# Designing a nanobody against a DUF4268 protein

The target is a DUF4268 domain-containing protein from a Caldilineaceae bacterium.

Target sequence: MRVERKPRDYYNRFADKPVAIKPFDPESKQQALQYLARLNALLAPSGVVAELHGSVALEIAGKGEWEFAIWLTDEQWYPVLIRLINHFGSIYALSDEFILFEDNDNGNNIEVMPMRGEAAKQNRAVMNFWRTDPAALKAYEQGKSQHAHSKRDYYWWKDNLIADILEGL

Starting nanobody, numbered sequentially: EVQLVESGGGLVQAGGSLRLFCAASGFTLGDRASAWLRQAPGKRREWVALIFTNGRTVYADSVKDRFTISRDNAKNTVSLQMNSLKPEDTAIYFCARADGLYGALWGQGTQVTVSS

Predicted structure:
């Protein structure tokens, strides 16, 4: 898949501060699955199902945030967004193909990401790649620690890794 | 330099109307999804309305059928027509524009106060 890459200086938008990388915590995953059940109860009238996503879903070290993906068709996009907008009050990211809603549950940071179109296709493909290639998953986990000294380096490295994965598929 | 500037806020009696404007400089609004959000004192910021690049709109239930988001590409503005205003609509209203995976561009906000 063809992917647009940002220039290095785009990442100056981040503070030049470390990323706190924590080992995988099975208790945190269990709590995230309890949140997922509540999220899926919210979504049930729409006929869609959210999935646990990110490092907690992959059972690797990461920032410890709970990430949830919702893969939508174009027909599902607007009805599901109406439901999510009425439930969540905070956003981090906005586009025509994805929105990142933020939440907090007992001190846990949460990201809920409805996605459609090319954004959904690419995001799903990267997760599937990591789920099916243990060596690549281990390299991703190790790379997090290697780049954690600066948010600028971390997100530049991560975005280019993801772009390399997508261009290889 | 990219900026969003909100205007049109003020004091209005319940049942009245206001029109908010969001002017963009340094970029074109029609190329990205745009939103209005609001924050009342002591409350979390909440969604009000979205407009996508294809012109489709989405509204929070609390404002549906009372508020209308629209975009004027010739003037590079997004507006929010607010009718049948209630005291619960009192808030600072923010214009937001899509800025990719790492956030949204925000304006400074404009105060709307609805007296009973």

All structures here, and all verdicts on whether binding rises, falls or holds, are computed rather than measured.

## Leu50→Ile and Phe52→Asp

In the binder's CDR2, Leu50 rests on the target's Ile85 and Leu94, and Phe52 on its Trp77, Tyr78, Leu81 and Asp96. What happens with isoleucine and aspartate in their places?

The variant scores below the starting design, which remains the reference for comparison. Ile50 only grazes the target. Asp52 contacts and hydrogen-bonds to target Tyr78, which loses its bond to binder Asn54. Looser packing or a negative charge near target Asp96 could be responsible, but the two mutations cannot be separated.

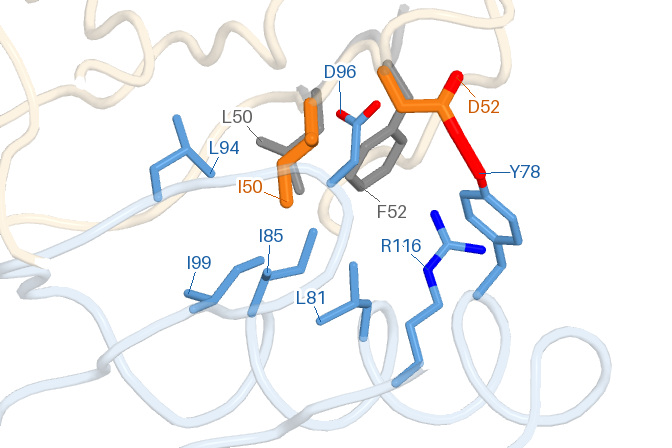
Leu50→Ile and Phe52→Asp near target Tyr78, Ile85, Leu94 and Asp96, with old side chains gray, new ones orange and target residues blue. The close-ups each come from a single predicted structure, whose polar contacts are dashed; the discussion ignores those that don't recur across predictions.

## Phe52→Trp

Binder Phe52 lies against target Trp77, Tyr78, Leu81 and Asp96. How does the larger ring of tryptophan fare there?

It scores below the reference. Trp52 touches the same residues, so the contacts offer no explanation, though the extra bulk may fit less comfortably.

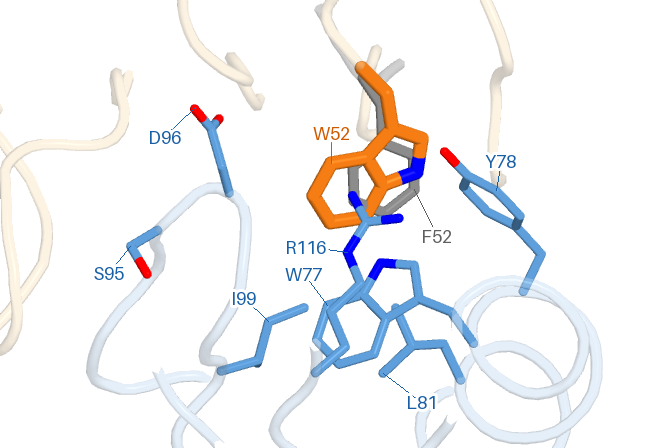
Phe52→Trp beside target Trp77, Tyr78, Leu81 and Asp96.

## Arg56→Met

Arg56, also in the binder's CDR2, leans on target Tyr78. What follows if uncharged methionine replaces it?

The variant scores about level with the reference, which stays unchanged. Met56 leans on the same tyrosine, suggesting that this contact does not depend on a positive charge.

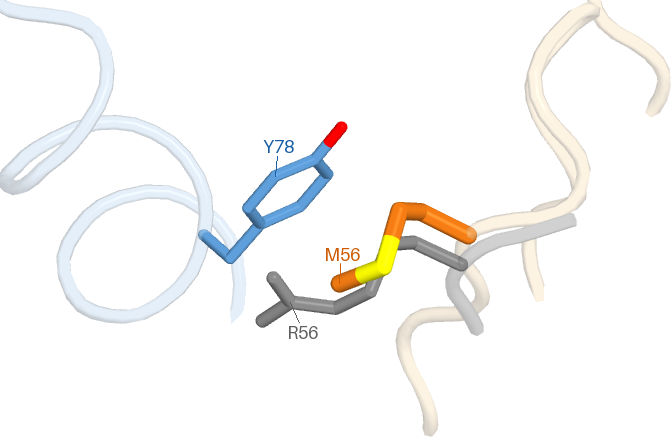
Arg56→Met beside target Tyr78.

## Phe52→Tyr

Tyrosine adds a hydroxyl to the binder ring that meets target Trp77, Tyr78, Leu81 and Asp96. What does that addition do?

Tyrosine scores below phenylalanine. It keeps those neighbors and hydrogen-bonds to Trp77, but binder Asn54 loses its bond to target Tyr78, and binder Val58 leaves target Ile85. Accommodating the hydroxyl may shift CDR2, costing more than the new bond returns.

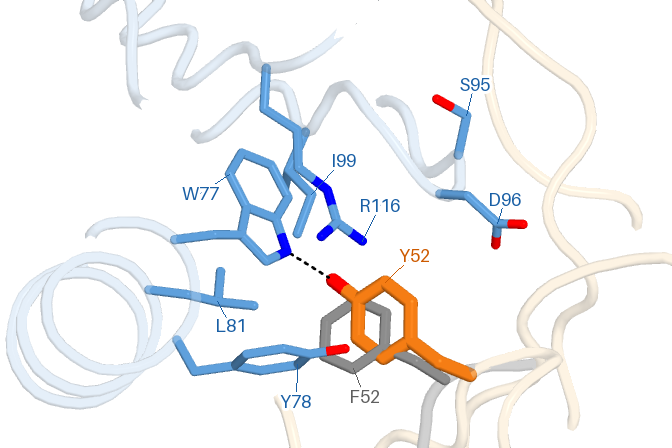
Phe52→Tyr among target Trp77, Tyr78, Leu81 and Asp96.

## Gly100→Arg

Gly100 in the binder's CDR3 just brushes target Ala93 and Leu94. What is the effect of putting arginine here?

The result scores far below the reference. Arg100 finds no stable partner. Binder Leu101 reaches target Tyr10, but the binder's Phe52, Tyr102 and Trp106 lose packing against the target's Trp77, Asp159 and Ile91, respectively. The loop may rely on glycine's small size or its access to unusual backbone angles.

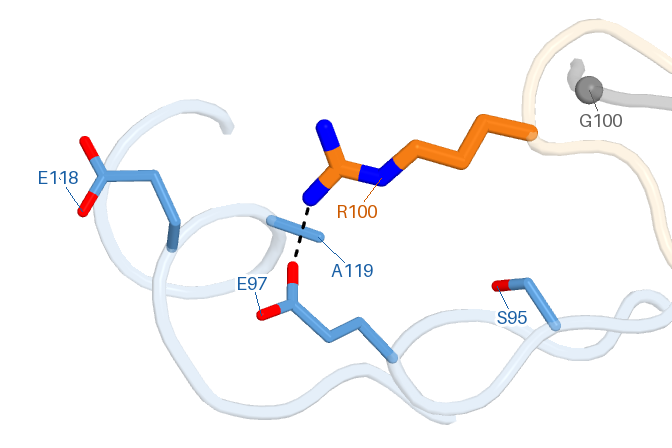
Gly100→Arg with target Ser95, Glu97, Glu118 and Ala119.

## Ala98→Val

Ala98 of the binder's CDR3 sits against Leu94 on a target strand. How does a branched valine compare?

Valine scores far below alanine. It still meets Leu94, but binder Trp47 comes away from target Gly89 and Phe101, and binder Trp106 from target Ile91. Added bulk here probably keeps the nanobody's framework from settling onto the target.

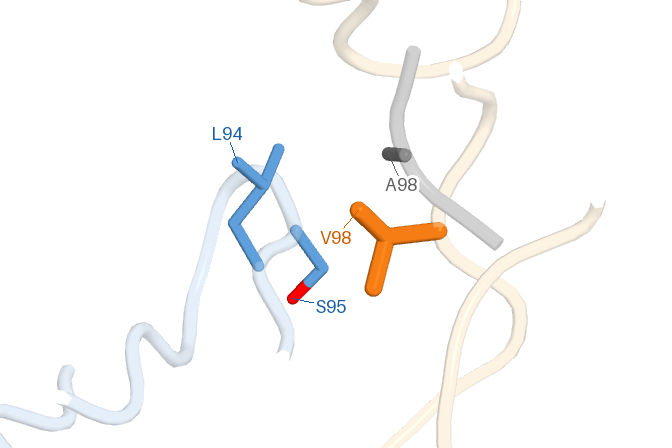
Ala98→Val next to target Leu94 and Ser95.

## Val58→Trp and Asp99→Glu

Binder Val58 packs against the target helix at Ile82 and Ile85, while binder Asp99 forms a salt bridge with target Arg13. What comes of enlarging both?

Together they score below the reference. Trp58 keeps both isoleucines, and Glu99 pairs with target Lys6 instead. Binder Leu101 gains contacts, but CDR2 loses some with target Trp77, Tyr78 and Asp96. That loosening may explain the result, though neither mutation is tested alone.

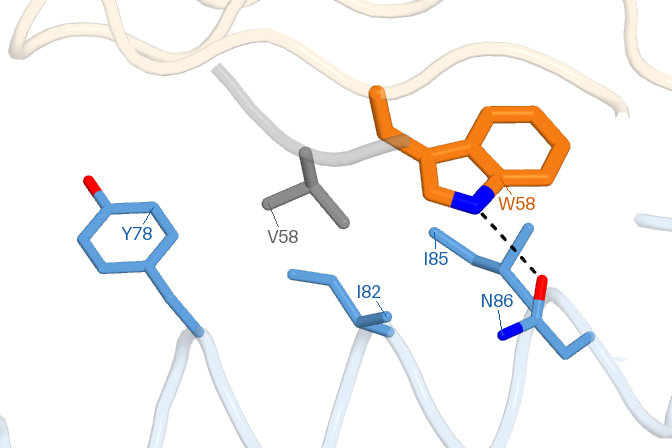
Val58→Trp near target Tyr78, Ile82, Ile85 and Asn86.

## Leu50→Asp and Tyr102→Asp

Binder Leu50 touches target Ile85 and Leu94. In CDR3, Tyr102 lies against target Phe14, Tyr155 and Asp159, hydrogen-bonding to Asp159 and, through a backbone bond, to Tyr92. How does aspartate at both positions perform?

This variant scores far below the reference, and no binding arrangement is predicted with confidence. Burying a carboxylate among hydrocarbon side chains is costly, as is placing one beside another acid, so either mutation could contribute.

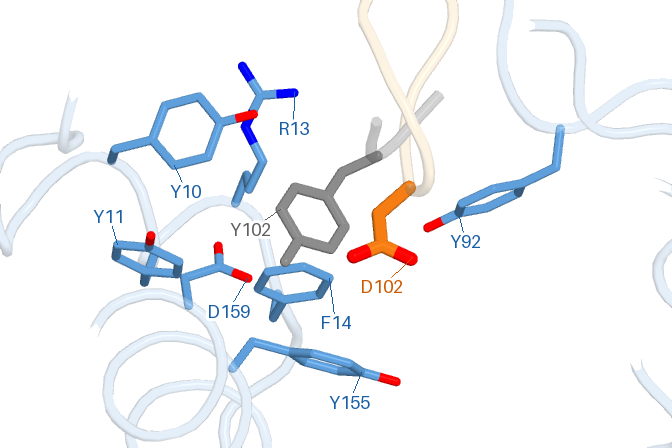
Tyr102→Asp, with the variant laid onto the reference pose, near target Phe14, Tyr92, Tyr155 and Asp159.

## Ala35→Asn

Ala35, in the binder's CDR1, makes only glancing contact with target Leu94. What does asparagine do in this spot?

It scores far below the reference and leaves the modelled pose uncertain. A plausible reading is that a larger, polar group has neither room nor hydrogen-bond partners beside the leucine.

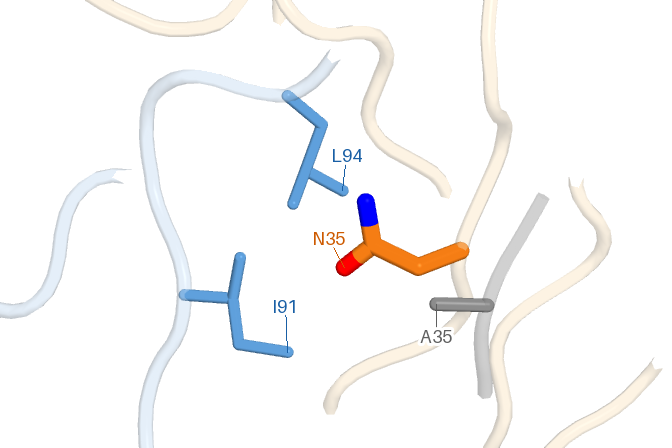
Ala35→Asn with target Ile91 and Leu94.

## Ala35→Val

Binder Ala35, with its light touch on target Leu94, can also grow while staying nonpolar. Where does valine land?

Valine scores below alanine, though less severely than asparagine. Val35 packs against Leu94, but binder Ala33 loses its own contact with that residue. The position appears short of space, with polarity perhaps an additional penalty.

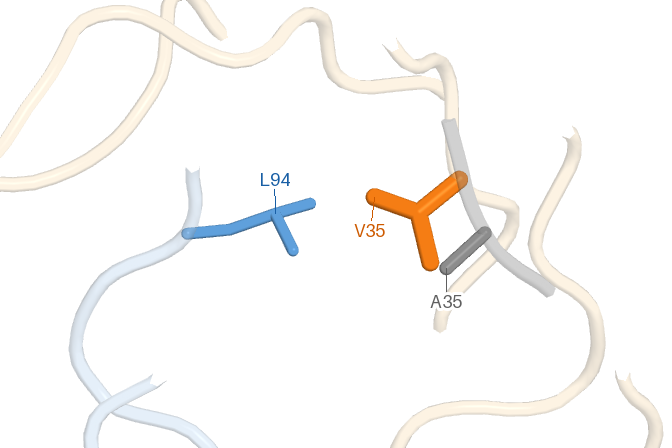
Ala35→Val beside target Leu94.

## Phe52→Tyr and Gly100→Thr

Binder Phe52 faces target Trp77, Tyr78, Leu81 and Asp96, and binder Gly100 skims target Ala93 and Leu94. What happens when tyrosine at 52 is paired with threonine at 100?

The pair scores far below the reference. Tyr52 again bonds to Trp77, while Thr100 touches target Lys6 and bonds to target Tyr10. The framework rearranges around target Gly89 and Ser90, and binder Asn54 loses its bond to target Tyr78. Since Tyr52 alone costs less, losing the glycine probably adds to the damage despite the new contacts.

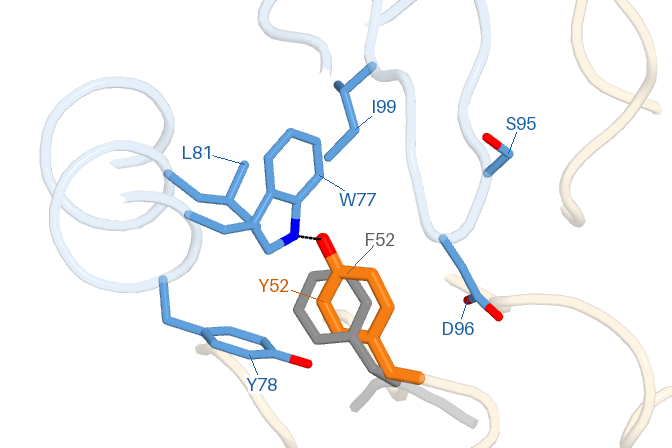
Phe52→Tyr near target Trp77, Tyr78, Leu81 and Asp96.

## Ala33→Asp and Leu101→Tyr

Ala33 in the binder's CDR1 rests on target Leu94 and Ser95, and Leu101 in its CDR3 on target Phe98. How do aspartate and tyrosine change things?

The variant scores far below the reference. Tyr101 keeps the Phe98 contact. Asp33 touches Leu94 and bonds to the backbone of target Asp96, which loses its packing with binder Phe52 and its bond to binder Thr53. Crowding two acids together may be the problem, but the tyrosine's share is unknown.

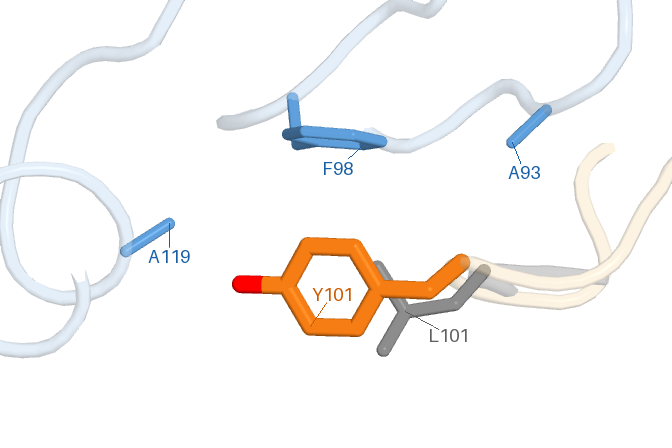
Leu101→Tyr with target Ala93, Phe98 and Ala119.

## Ala98→Gly

Binder Ala98 presses its methyl group against target Leu94. What results from removing that group?

Glycine scores above alanine, and this variant becomes the reference. Gly98 hardly touches Leu94, and no new contact accounts for the gain. Given the result with valine, less bulk or a freer backbone may let CDR3 settle more easily against the strand.

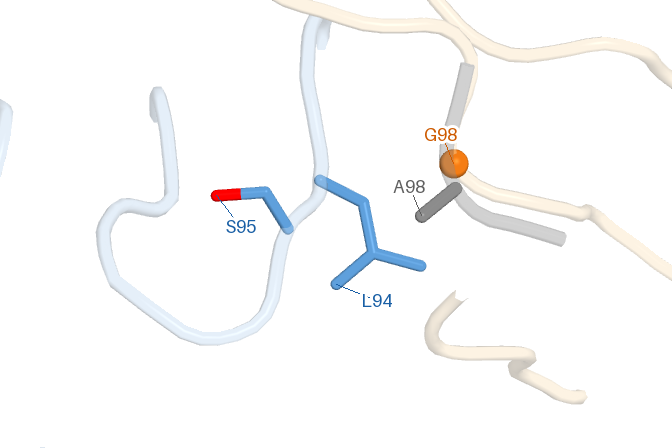
Ala98→Gly beside target Leu94 and Ser95.

## Phe52→Ser

With Gly98 carried forward, binder Phe52 still contacts target Trp77, Tyr78, Leu81 and Asp96. How does a small serine compare?

It scores roughly even with the reference and is not adopted. Ser52 only grazes Tyr78 and Asp96, while binder Leu37 and Leu50 lose contact with target Ile91 and Leu94, respectively. The contacts do not explain the tie. At least alongside Gly98, the ring seems dispensable, so the earlier losses here may reflect added bulk or charge.

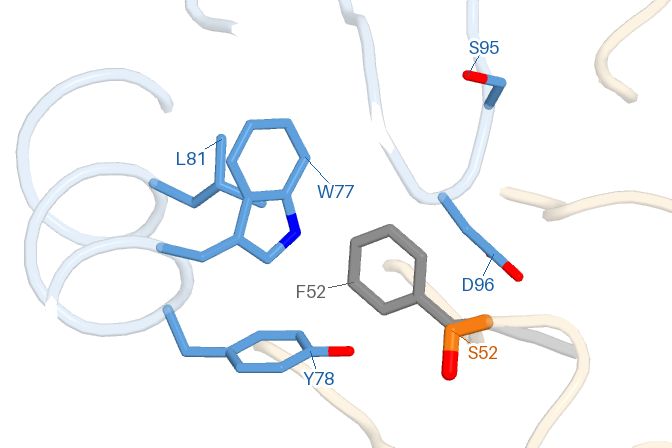
Phe52→Ser near target Trp77, Tyr78, Leu81 and Asp96.

## Arg56→Tyr

Binder Arg56 lies against target Tyr78. What difference does an aromatic side chain make?

The variant scores about the same as the reference, so arginine stays. Tyr56 keeps the Tyr78 contact. Elsewhere, binder Leu50 gains target Ile85 and binder Trp47 loses target Phe101. With methionine also tolerated, position 56 looks permissive.

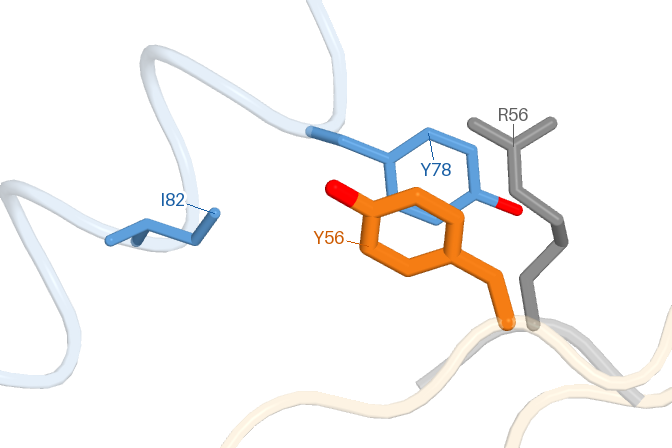
Arg56→Tyr beside target Tyr78 and Ile82.

## Leu50→Trp

In the current reference, binder Leu50 packs against target Leu94. What does tryptophan bring to this hydrophobic patch?

It scores below the reference. Trp50 spans target Ile85, Leu94 and Ile99, but the backbone hydrogen bond between binder Tyr102 and target Tyr92 disappears. The large ring may gain its contacts by pushing the target strand and CDR3 out of alignment.

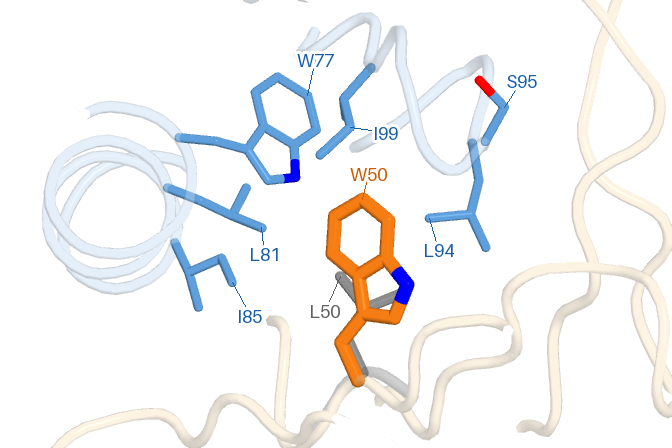
Leu50→Trp among target Leu81, Ile85, Leu94 and Ile99.

## Arg97→Leu and Tyr102→Phe

Arg97 in the binder's CDR3 has no lasting target contact. Binder Tyr102 packs against target Phe14, Tyr155 and Asp159 and hydrogen-bonds to Tyr92 and Asp159. What happens when both become more hydrophobic?

The pair scores above the reference and takes its place. Leu97 lightly touches target Leu94, and Phe102 trades the tyrosine's partners for target Phe98, which binder Leu101 largely releases. Binder Asp99 adds a salt bridge to target Lys6, binder Leu50 moves from Leu94 to target Ile85, and binder Leu37 leaves target Ile91. CDR3 seems to find a better seating, though neither mutation can be credited alone.

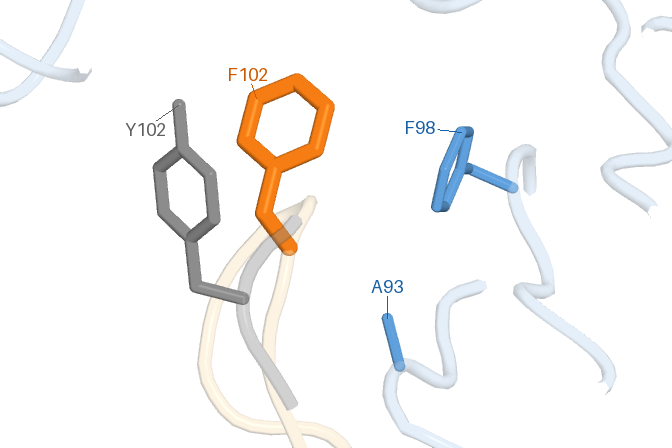
Tyr102→Phe, with the old binder laid onto the new pose, near target Ala93 and Phe98.

## Gly98→Arg and Leu101→Ser

Binder Gly98 skims target Leu94, and binder Leu101 now only brushes target Ala93, Ser95, Phe98 and Gln122. How do arginine and serine fare in their places?

This variant scores below the reference. Arg98 packs against Leu94 and Ser95, Ser101 grazes target Lys6, and binder Asp99 loses its salt bridge to that lysine. The result fits a preference for little bulk at 98, but the serine may also matter.

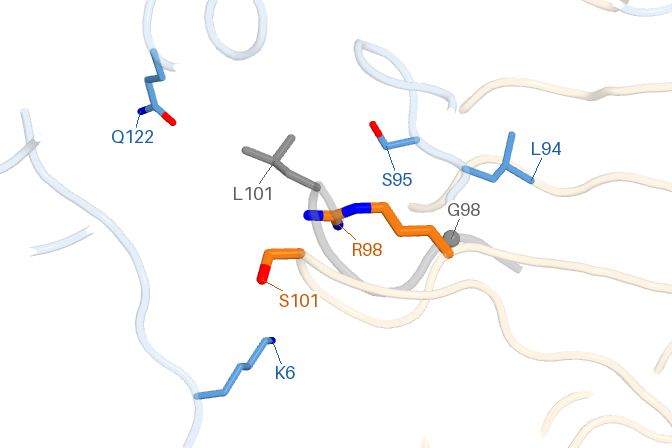
Gly98→Arg and Leu101→Ser near target Lys6, Leu94, Ser95 and Gln122.

## The resulting design

The best design overall carries Arg97→Leu, Ala98→Gly and Tyr102→Phe, all in CDR3. It scores above the starting nanobody, and its interface is predicted with confidence.

Final sequence: EVQLVESGGGLVQAGGSLRLFCAASGFTLGDRASAWLRQAPGKRREWVALIFTNGRTVYADSVKDRFTISRDNAKNTVSLQMNSLKPEDTAIYFCALGDGLFGALWGQGTQVTVSS

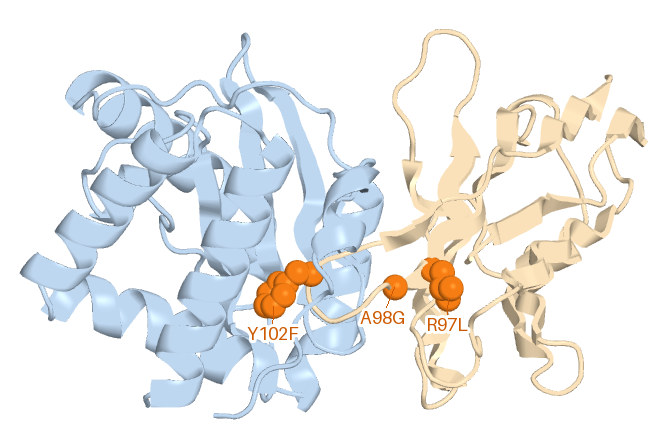
The whole final complex, with the target pale blue, the binder pale orange and side chains that differ from the start as orange spheres.

## What this target wants

The predictions favor hydrophobic cover over the target's helix and neighboring strands. Binder Trp47, Leu50 and Val58 converge on target Ile85, Trp47 and Trp106 cover target Ile91, and Phe102 meets target Phe98. The backbones of binder Gly103 and Ala104 pair with target Leu94 and Tyr92.

Polar partners surround this core. Binder Thr53, Asn54 and Asp61 hydrogen-bond to target Asp96, Tyr78 and Asn86, respectively. Binder Asp99 pairs with target Lys6 and Arg13, and binder Arg44 with target Asp103. Most of these contacts are not tested by mutation.

Near target Leu94, the predictions favor small binder residues: alanine at 35 and glycine at 98 and 100. Leu97 and Phe102 are favored as a pair. Position 52 accepts phenylalanine or serine, and 56 accepts arginine, methionine or tyrosine. The changes to avoid are extra bulk at 35, 50, 52, 98 or 100 and, less certainly, new acids facing the hydrophobic patch or target Asp96. An added contact is not expected to strengthen binding if it unsettles those around it.